# Side-chain substitutions in a minibinder against a Bacillota methyltransferase

The target was a methyltransferase from Bacillota, possibly a single domain of it. Its site was a mostly helical surface mixing nonpolar and charged side chains.

Target sequence: MRIGEFSKRNKVSIETVRHYIDLGLIIPYKNGAQYEFNEKCQKEIESILELKALGFTLNEIKSIFLYETLGKLSVNEKIMFYMIYLI

Starting binder, 81 residues: DEEEEEELEEEDREELEELLEEAEELLEAVEEGNVEYSAAELREIVYEMAGEVVKIARKLGKFTSRMREVLKILNKIKRLI

The two are predicted to dock like this:
Amino acid sequence: MRIGEFSKRNKVSIETVRHYIDLGLIIPYKNGAQYEFNEKCQKEIESILELKALGFTLNEIKSIFLYETLGKLSVNEKIMFYMIYLI
Amino acid sequence: DEEEEEELEEEDREELEELLEEAEELLEAVEEGNVEYSAAELREIVYEMAGEVVKIARKLGKFTSRMREVLKILNKIKRLI
């Protein structure tokens, strides 16, 4: 799915989608000069929009997505990771 | 909304109910000033719990009203910090 269709489907501007890509919140496949948005991208934008509607900032959403990835780590590994990257 | 929760695997539905209970208990403790955690630790707990909700929502393919309820409580805890 190209960026125009992706933006329209999710009722956001193309500029908003580019902002989410720049922040690393959405990672589309790049096909030459064009972005290609897959089902993973659709789940990412749906999560972003729901969290924003509930009052989370984009920086907080970035942290939530990071912690979603860390959820496969032990408690000790999570603590060590946060000490290195947040302090 | 109950129909949406019936689409969840039993293990994910149980985890979501546990997250709701834990979020409610944590909110009560924060409001009473009875927490063992620093503000930074509380934010990490909130983000971890929110991440677990998002993981279930991505697996299901949508956000249910129960998931939004948990996330609303977590956002409230975060704002009190």

At the start, binder helices 3 and 4 and their connecting loop covered target L51, L54, F56, I64, F65 and Y67, and formed salt bridges with target E50, E60 and E68. All structures and binding outcomes were computed, not measured. Each design was built on and compared with the baseline, the best design up to that point. Substitutions always refer to the binder.

## 1. R58A

Binder R58, in helix 3, packed against target F65 and formed a salt bridge with target E68. With R58A applied, predicted binding was maintained, and the baseline stood. Alanine kept only a backbone hydrogen bond to target K43, and the binder shifted, which may have compensated.

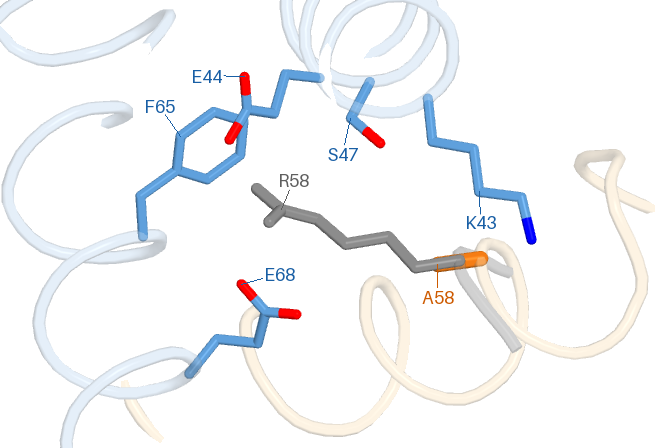
R58A beside target K43, E44, S47, F65 and E68, with the old side chain gray, the new one orange and target residues blue. In every panel, a dashed line is a polar contact in that particular model; the text follows the consensus of the predictions, so the two can differ.

## 2. E44Q+F63L

Binder E44, in helix 3, grazed target Y67, while loop residue F63 lay against target S47 and E50. The variant was predicted to bind less strongly and was dropped. Q44 packed against target Y67, but L63 no longer reached target S47. Losing the ring may have mattered, although neither substitution was isolated here.

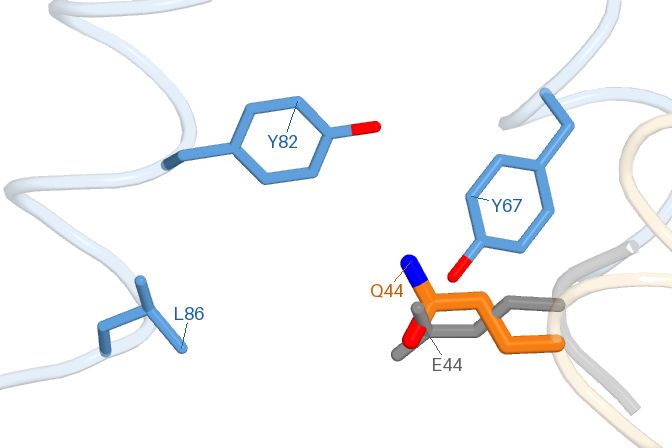
E44Q with target Y67, Y82 and L86.

## 3. K55I+N75M

Binder K55, in helix 3, skimmed target E68 and G71; N75, in helix 4, hydrogen-bonded to the target L54 backbone. The computed comparison showed equivalent binding, leaving the baseline unchanged. I55 packed against target E68, G71 and K72, while M75 lacked the hydrogen bond. Gain and loss may have cancelled.

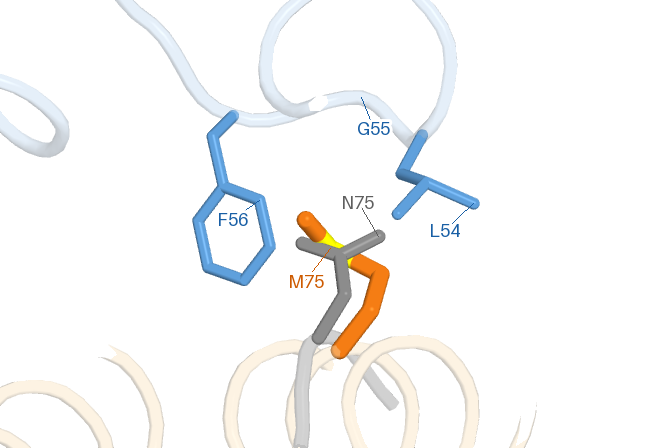
N75M with target L54, G55 and F56.

## 4. E48M+E52Q

In helix 3, binder E48 rested on target Y67, and E52 had no lasting contact. Bearing E48M+E52Q, the binder was predicted to bind more strongly and became the baseline. M48 packed against target Y67 and K78, which Q52 also brushed. A flexible nonpolar chain plausibly suited the aromatic ring better than a carboxylate, but the pair shared the credit.

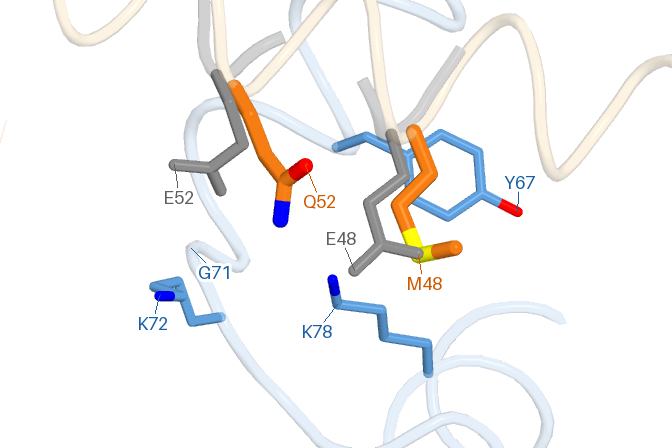
E48M+E52Q with target Y67, G71, K72 and K78.

## 5. A50L+L74K

Binder A50, in helix 3, sat against target I64, and L74, in helix 4, grazed target F56. The variant was the weaker binder in prediction and was discarded. Both new residues packed against target F56, and K74 paired with target E60. However, the binder moved and M48 lost target K78, suggesting that the larger side chains disturbed the fit.

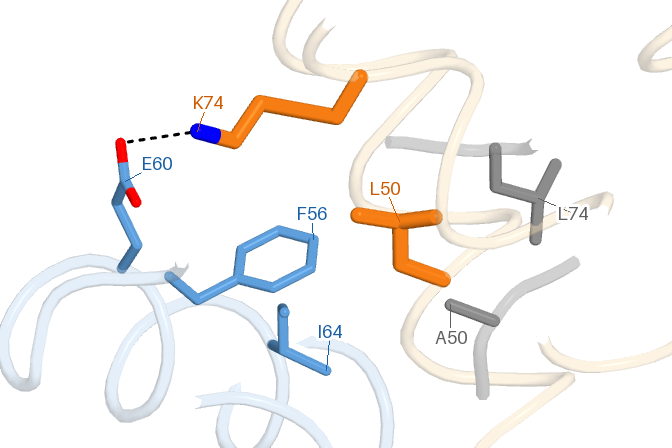
A50L+L74K with target F56, E60 and I64.

## 6. F63L+L71I+K72Q

Binder F63 touched target S47 and E50; in helix 4, L71 touched target L51 and L54, and K72 touched target L54. With these substitutions, predicted binding was reduced, so none was kept. I71 added target F56 and Q72 retained target L54, but L63 again lost target S47, and binder R68 stopped packing against target E50. F63L, shared with design 2, was a plausible but unproven cause.

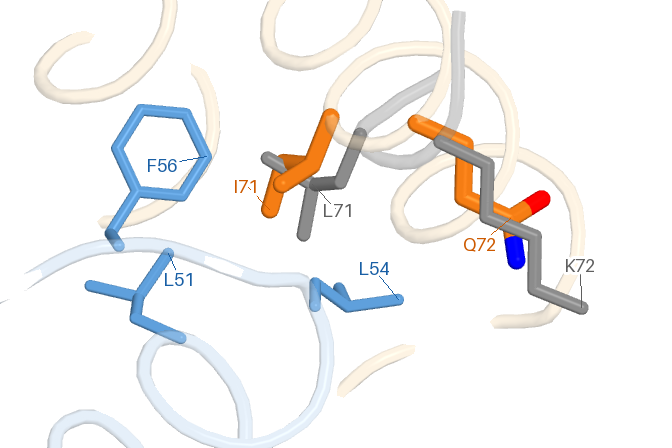
L71I+K72Q with target L51, L54 and F56.

## 7. G51H+R68H

Binder G51, in helix 3, lay near target I64 and E68; R68, in helix 4, formed a salt bridge with target E50. The variant was predicted to bind less strongly and was set aside. H51 packed against target I64, Y67 and E68, while H68 offered target E50 only a hydrogen bond. The lost charge pair or crowding at position 51 could have been responsible.

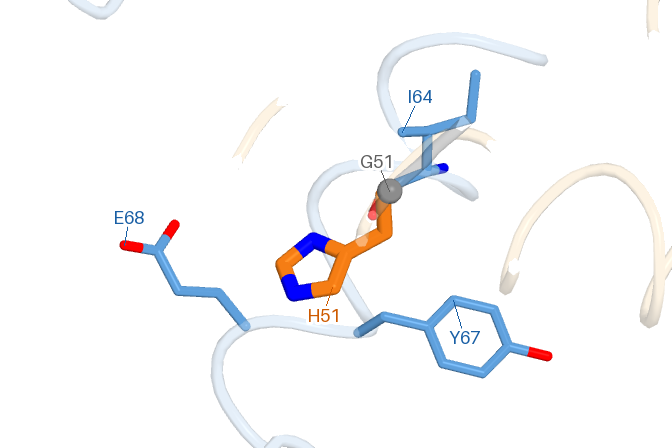
G51H with target I64, Y67 and E68.

## 8. K55R

Binder K55 packed against target E68 in this baseline. The computed comparison favored K55R, which was carried forward. R55 lay against target G71 and K72 instead, while binder M48 gained target L73 and F81 and binder E41 reached target Y85. Since I55 had also reached target G71 and K72, the benefit may have come from the wider rearrangement.

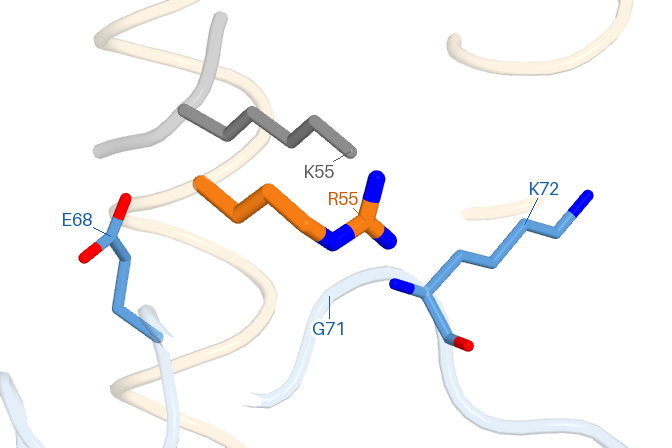
K55R with target E68, G71 and K72.

## 9. E11Q+M48L+R55Y

Binder E11, in helix 2, paired with target K72; M48 touched target Y67, L73, F81 and Y82; and R55 touched target G71 and K72. Bearing these substitutions, the binder had unchanged predicted strength, and the baseline remained. Q11 lost the salt bridge, L48 touched target Y67 and K78, and Y55 kept target G71. A new hydrogen bond from binder Q52 to target K78 perhaps offset the losses.

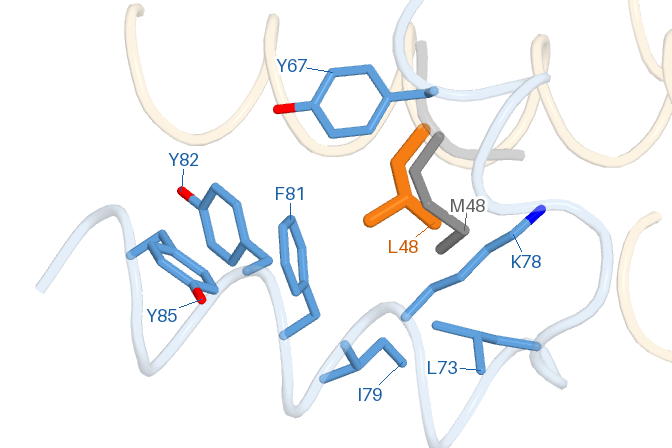
M48L with target Y67, L73, K78, I79, F81, Y82 and Y85.

## 10. E44Q

Binder E44 hydrogen-bonded to target Y67 and packed against target Y85. The variant was predicted to be an equally good binder and was not adopted. Q44 kept the hydrogen bond, so the charge appeared dispensable. This pointed further toward F63L in design 2, though on a different baseline.

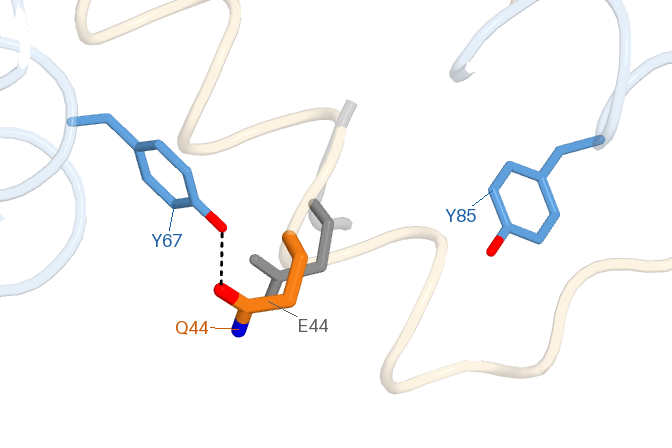
E44Q with target Y67 and Y85.

## 11. L26V

Binder L26, in helix 2, made no persistent target contact. With L26V applied, predicted binding was maintained, and leucine was retained. Valine also stayed clear of the target, which probably explained the tolerance.

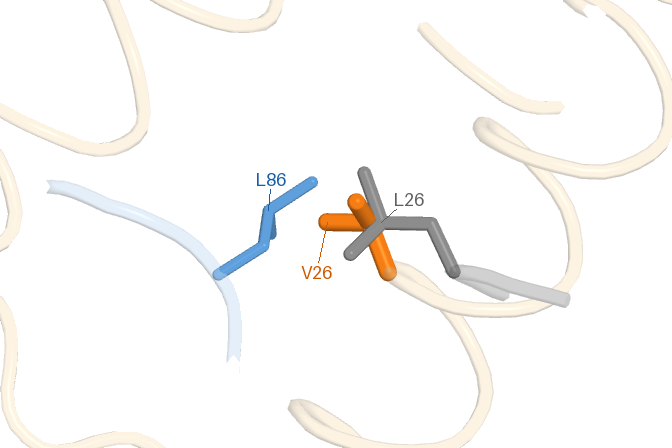
L26V with target L86.

## 12. E44Y

Binder E44 contacted target Y67 and Y85, as before. The variant was predicted to bind less strongly and was dropped. Y44 packed against target Y67, F81, Y82 and Y85 and hydrogen-bonded to the target F81 backbone. Yet the hydrogen bond to target Y67 disappeared and binder M48 lost target F81, so the ring may have displaced better interactions.

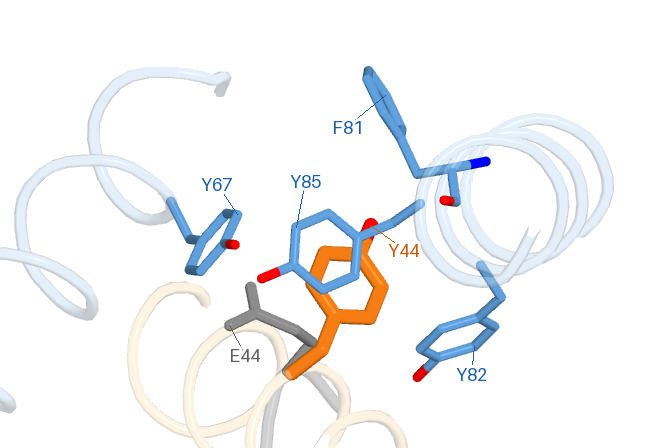
E44Y with target Y67, F81, Y82 and Y85.

## 13. V54A

Binder V54, in helix 3, packed against target L51 and E68. The computed comparison showed equivalent binding, so valine stayed. A54 only grazed target I64 and E68, suggesting that the valine contacts contributed little.

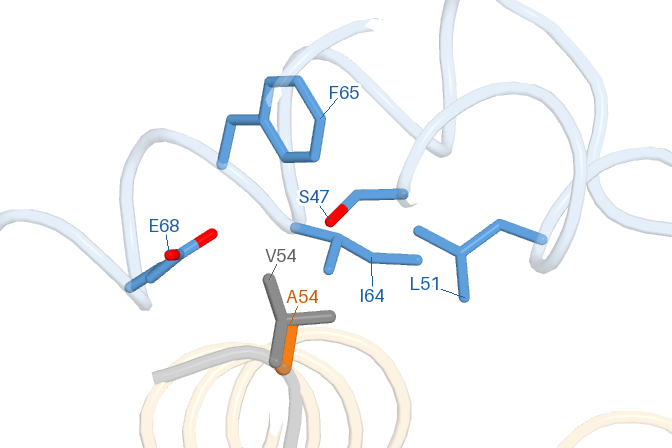
V54A with target S47, L51, I64, F65 and E68.

## 14. E11D+I45W+M48Y

Binder E11 paired with target K72; in helix 3, I45 touched target Y82 and M48 touched target Y67, L73, F81 and Y82. The variant had unchanged predicted strength and was not carried forward. D11 lost the salt bridge and W45 merely brushed target K78. Y48 kept target Y67 and L73 and hydrogen-bonded to the latter's backbone, possibly compensating.

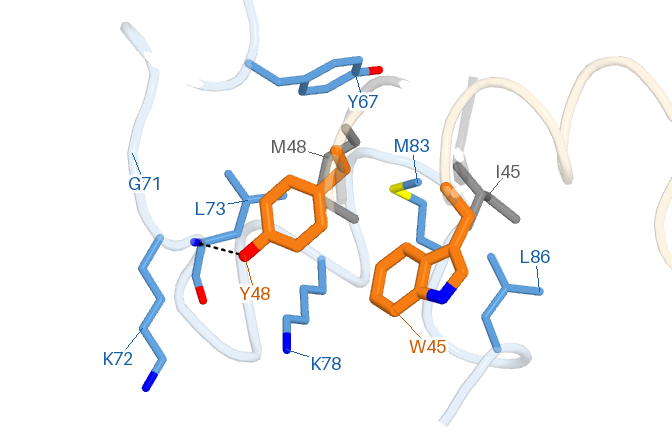
I45W+M48Y with target Y67, G71, K72, L73, K78, M83 and L86.

## 15. K62R+K72R

Binder K62, in a loop, had no stable contact, and binder K72 lay against target L54. The variant was predicted to bind as well as the baseline, which stood. R62 remained free and R72 still touched target L54, as might be expected from exchanging long, positive side chains.

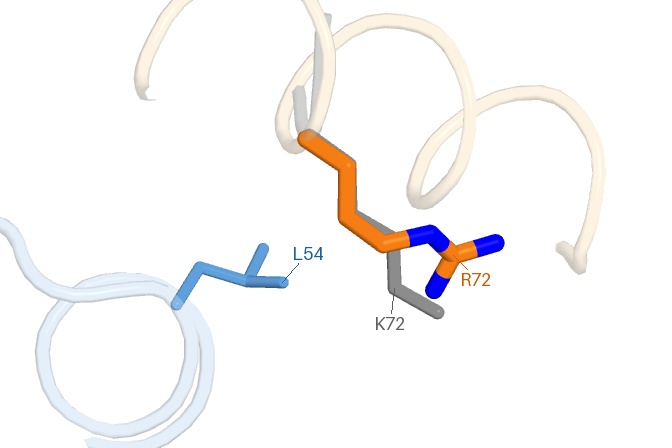
K72R with target L54.

## 16. E22M+E36K+F63Y

Binder E22, in helix 2, hydrogen-bonded to target Y82; loop residue E36 had no lasting contact; and F63 touched target S47 and E50. With these substitutions, predicted binding was enhanced, giving a new baseline. M22 packed against target I79 and M83, and K36 hydrogen-bonded to the backbone of target L86 and I87. Y63 preserved the ring contacts and added a hydrogen bond to target S47. Each looked favorable, but none was tested alone.

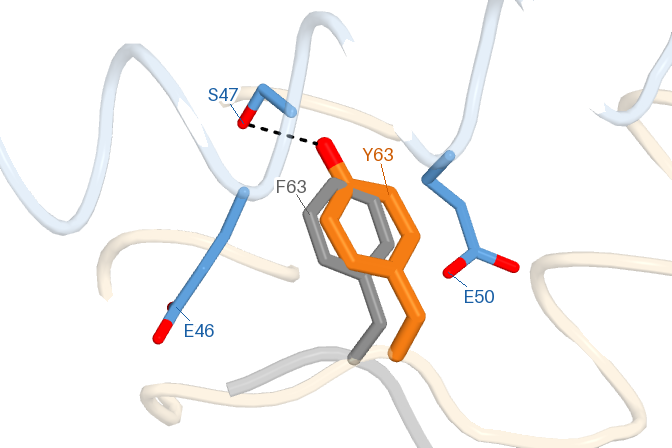
F63Y with target E46, S47 and E50.

## 17. E25F+E44D

Binder E25, in helix 2, touched target M83, and E44 hydrogen-bonded to target Y67 and Y82. The variant was predicted to bind as strongly as the baseline and was not kept. F25 reached target L86 as well, whereas the shorter D44 lost its hydrogen bonds. The effects may have balanced.

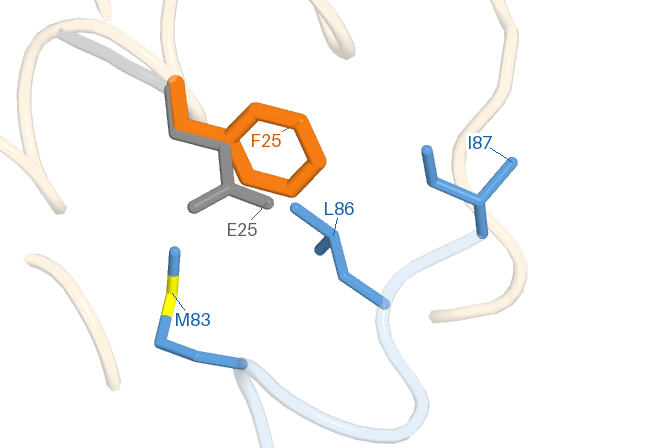
E25F with target M83, L86 and I87.

## 18. M48D

Binder M48 was now surrounded by target Y67, V75, K78, I79 and Y82. The computed comparison showed far weaker binding for M48D, which was discarded. D48 kept target Y67 and formed a salt bridge with target K78, but lost the remaining packing; binder E11 and E15 also lost their salt bridges to target K72. A short, charged side chain probably could not fill this largely nonpolar pocket.

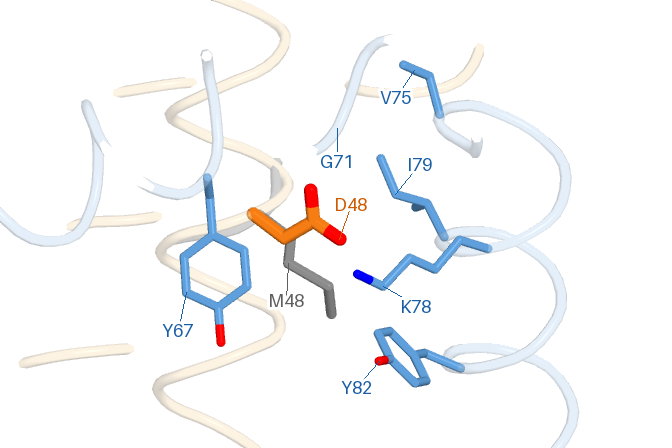
M48D with target Y67, G71, V75, K78, I79 and Y82.

## 19. E41D

Binder E41, in helix 3, only skimmed target Y82. Bearing E41D, the binder was predicted to bind less strongly, so glutamate stayed. The direct contact was unchanged and did not explain this. Binder K36 and Y37 lost hydrogen bonds to the backbone of target L86 and Y85, respectively, suggesting an indirect effect on the neighboring loop.

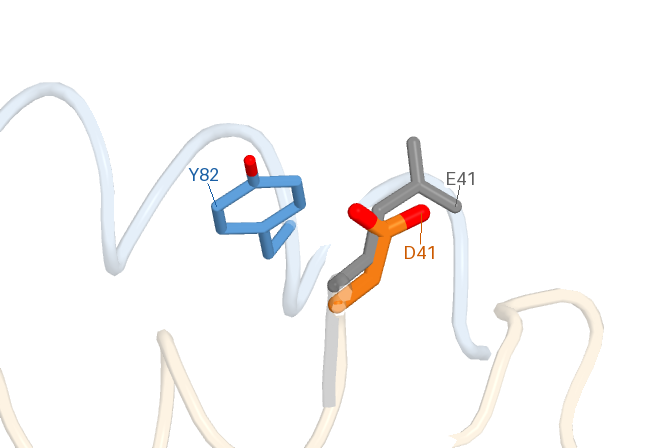
E41D with target Y82.

## Resulting design

Design 16 was the best overall, carrying E22M+E36K+E48M+E52Q+K55R+F63Y. It was predicted to bind far better than the start, with a confidently modelled interface.

Final sequence: DEEEEEELEEEDREELEELLEMAEELLEAVEEGNVKYSAAELREIVYMMAGQVVRIARKLGKYTSRMREVLKILNKIKRLI

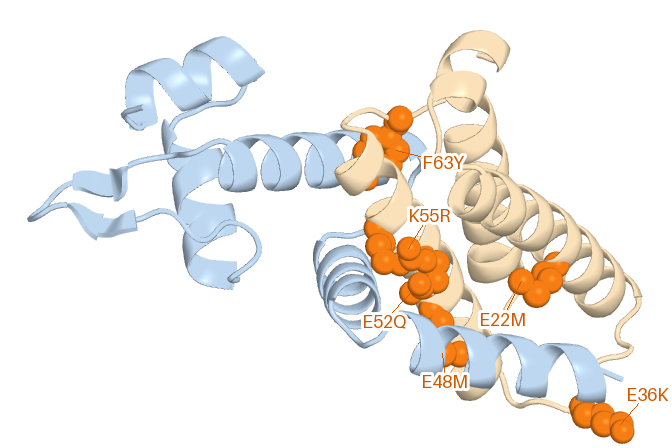
The final complex, with the target pale blue, the binder pale orange and side chains differing from the start as orange spheres.

## What the predictions favor

The clearest preference was at binder position 48, for an uncharged, sizeable side chain among target Y67, V75, I79 and Y82. Methionine was favored, with leucine and tyrosine tolerated in combinations. Arginine was preferred to lysine at 55. With less certainty, because they changed alongside other residues, the predictions favored an aromatic ring at 63, methionine at 22, lysine at 36 and glutamine at 52.

The best model also retained binder Y47 against target I64 and Y67, L71 against target L51 and L54, and salt bridges from binder R68 and K78 to target E50 and E60. None was tested individually.

The predictions argued against aspartate at 48 or 41, tyrosine at 44, the pairs A50L+L74K and G51H+R68H, and probably leucine at 63. Extra contacts alone did not ensure better predicted binding, particularly when they displaced existing ones.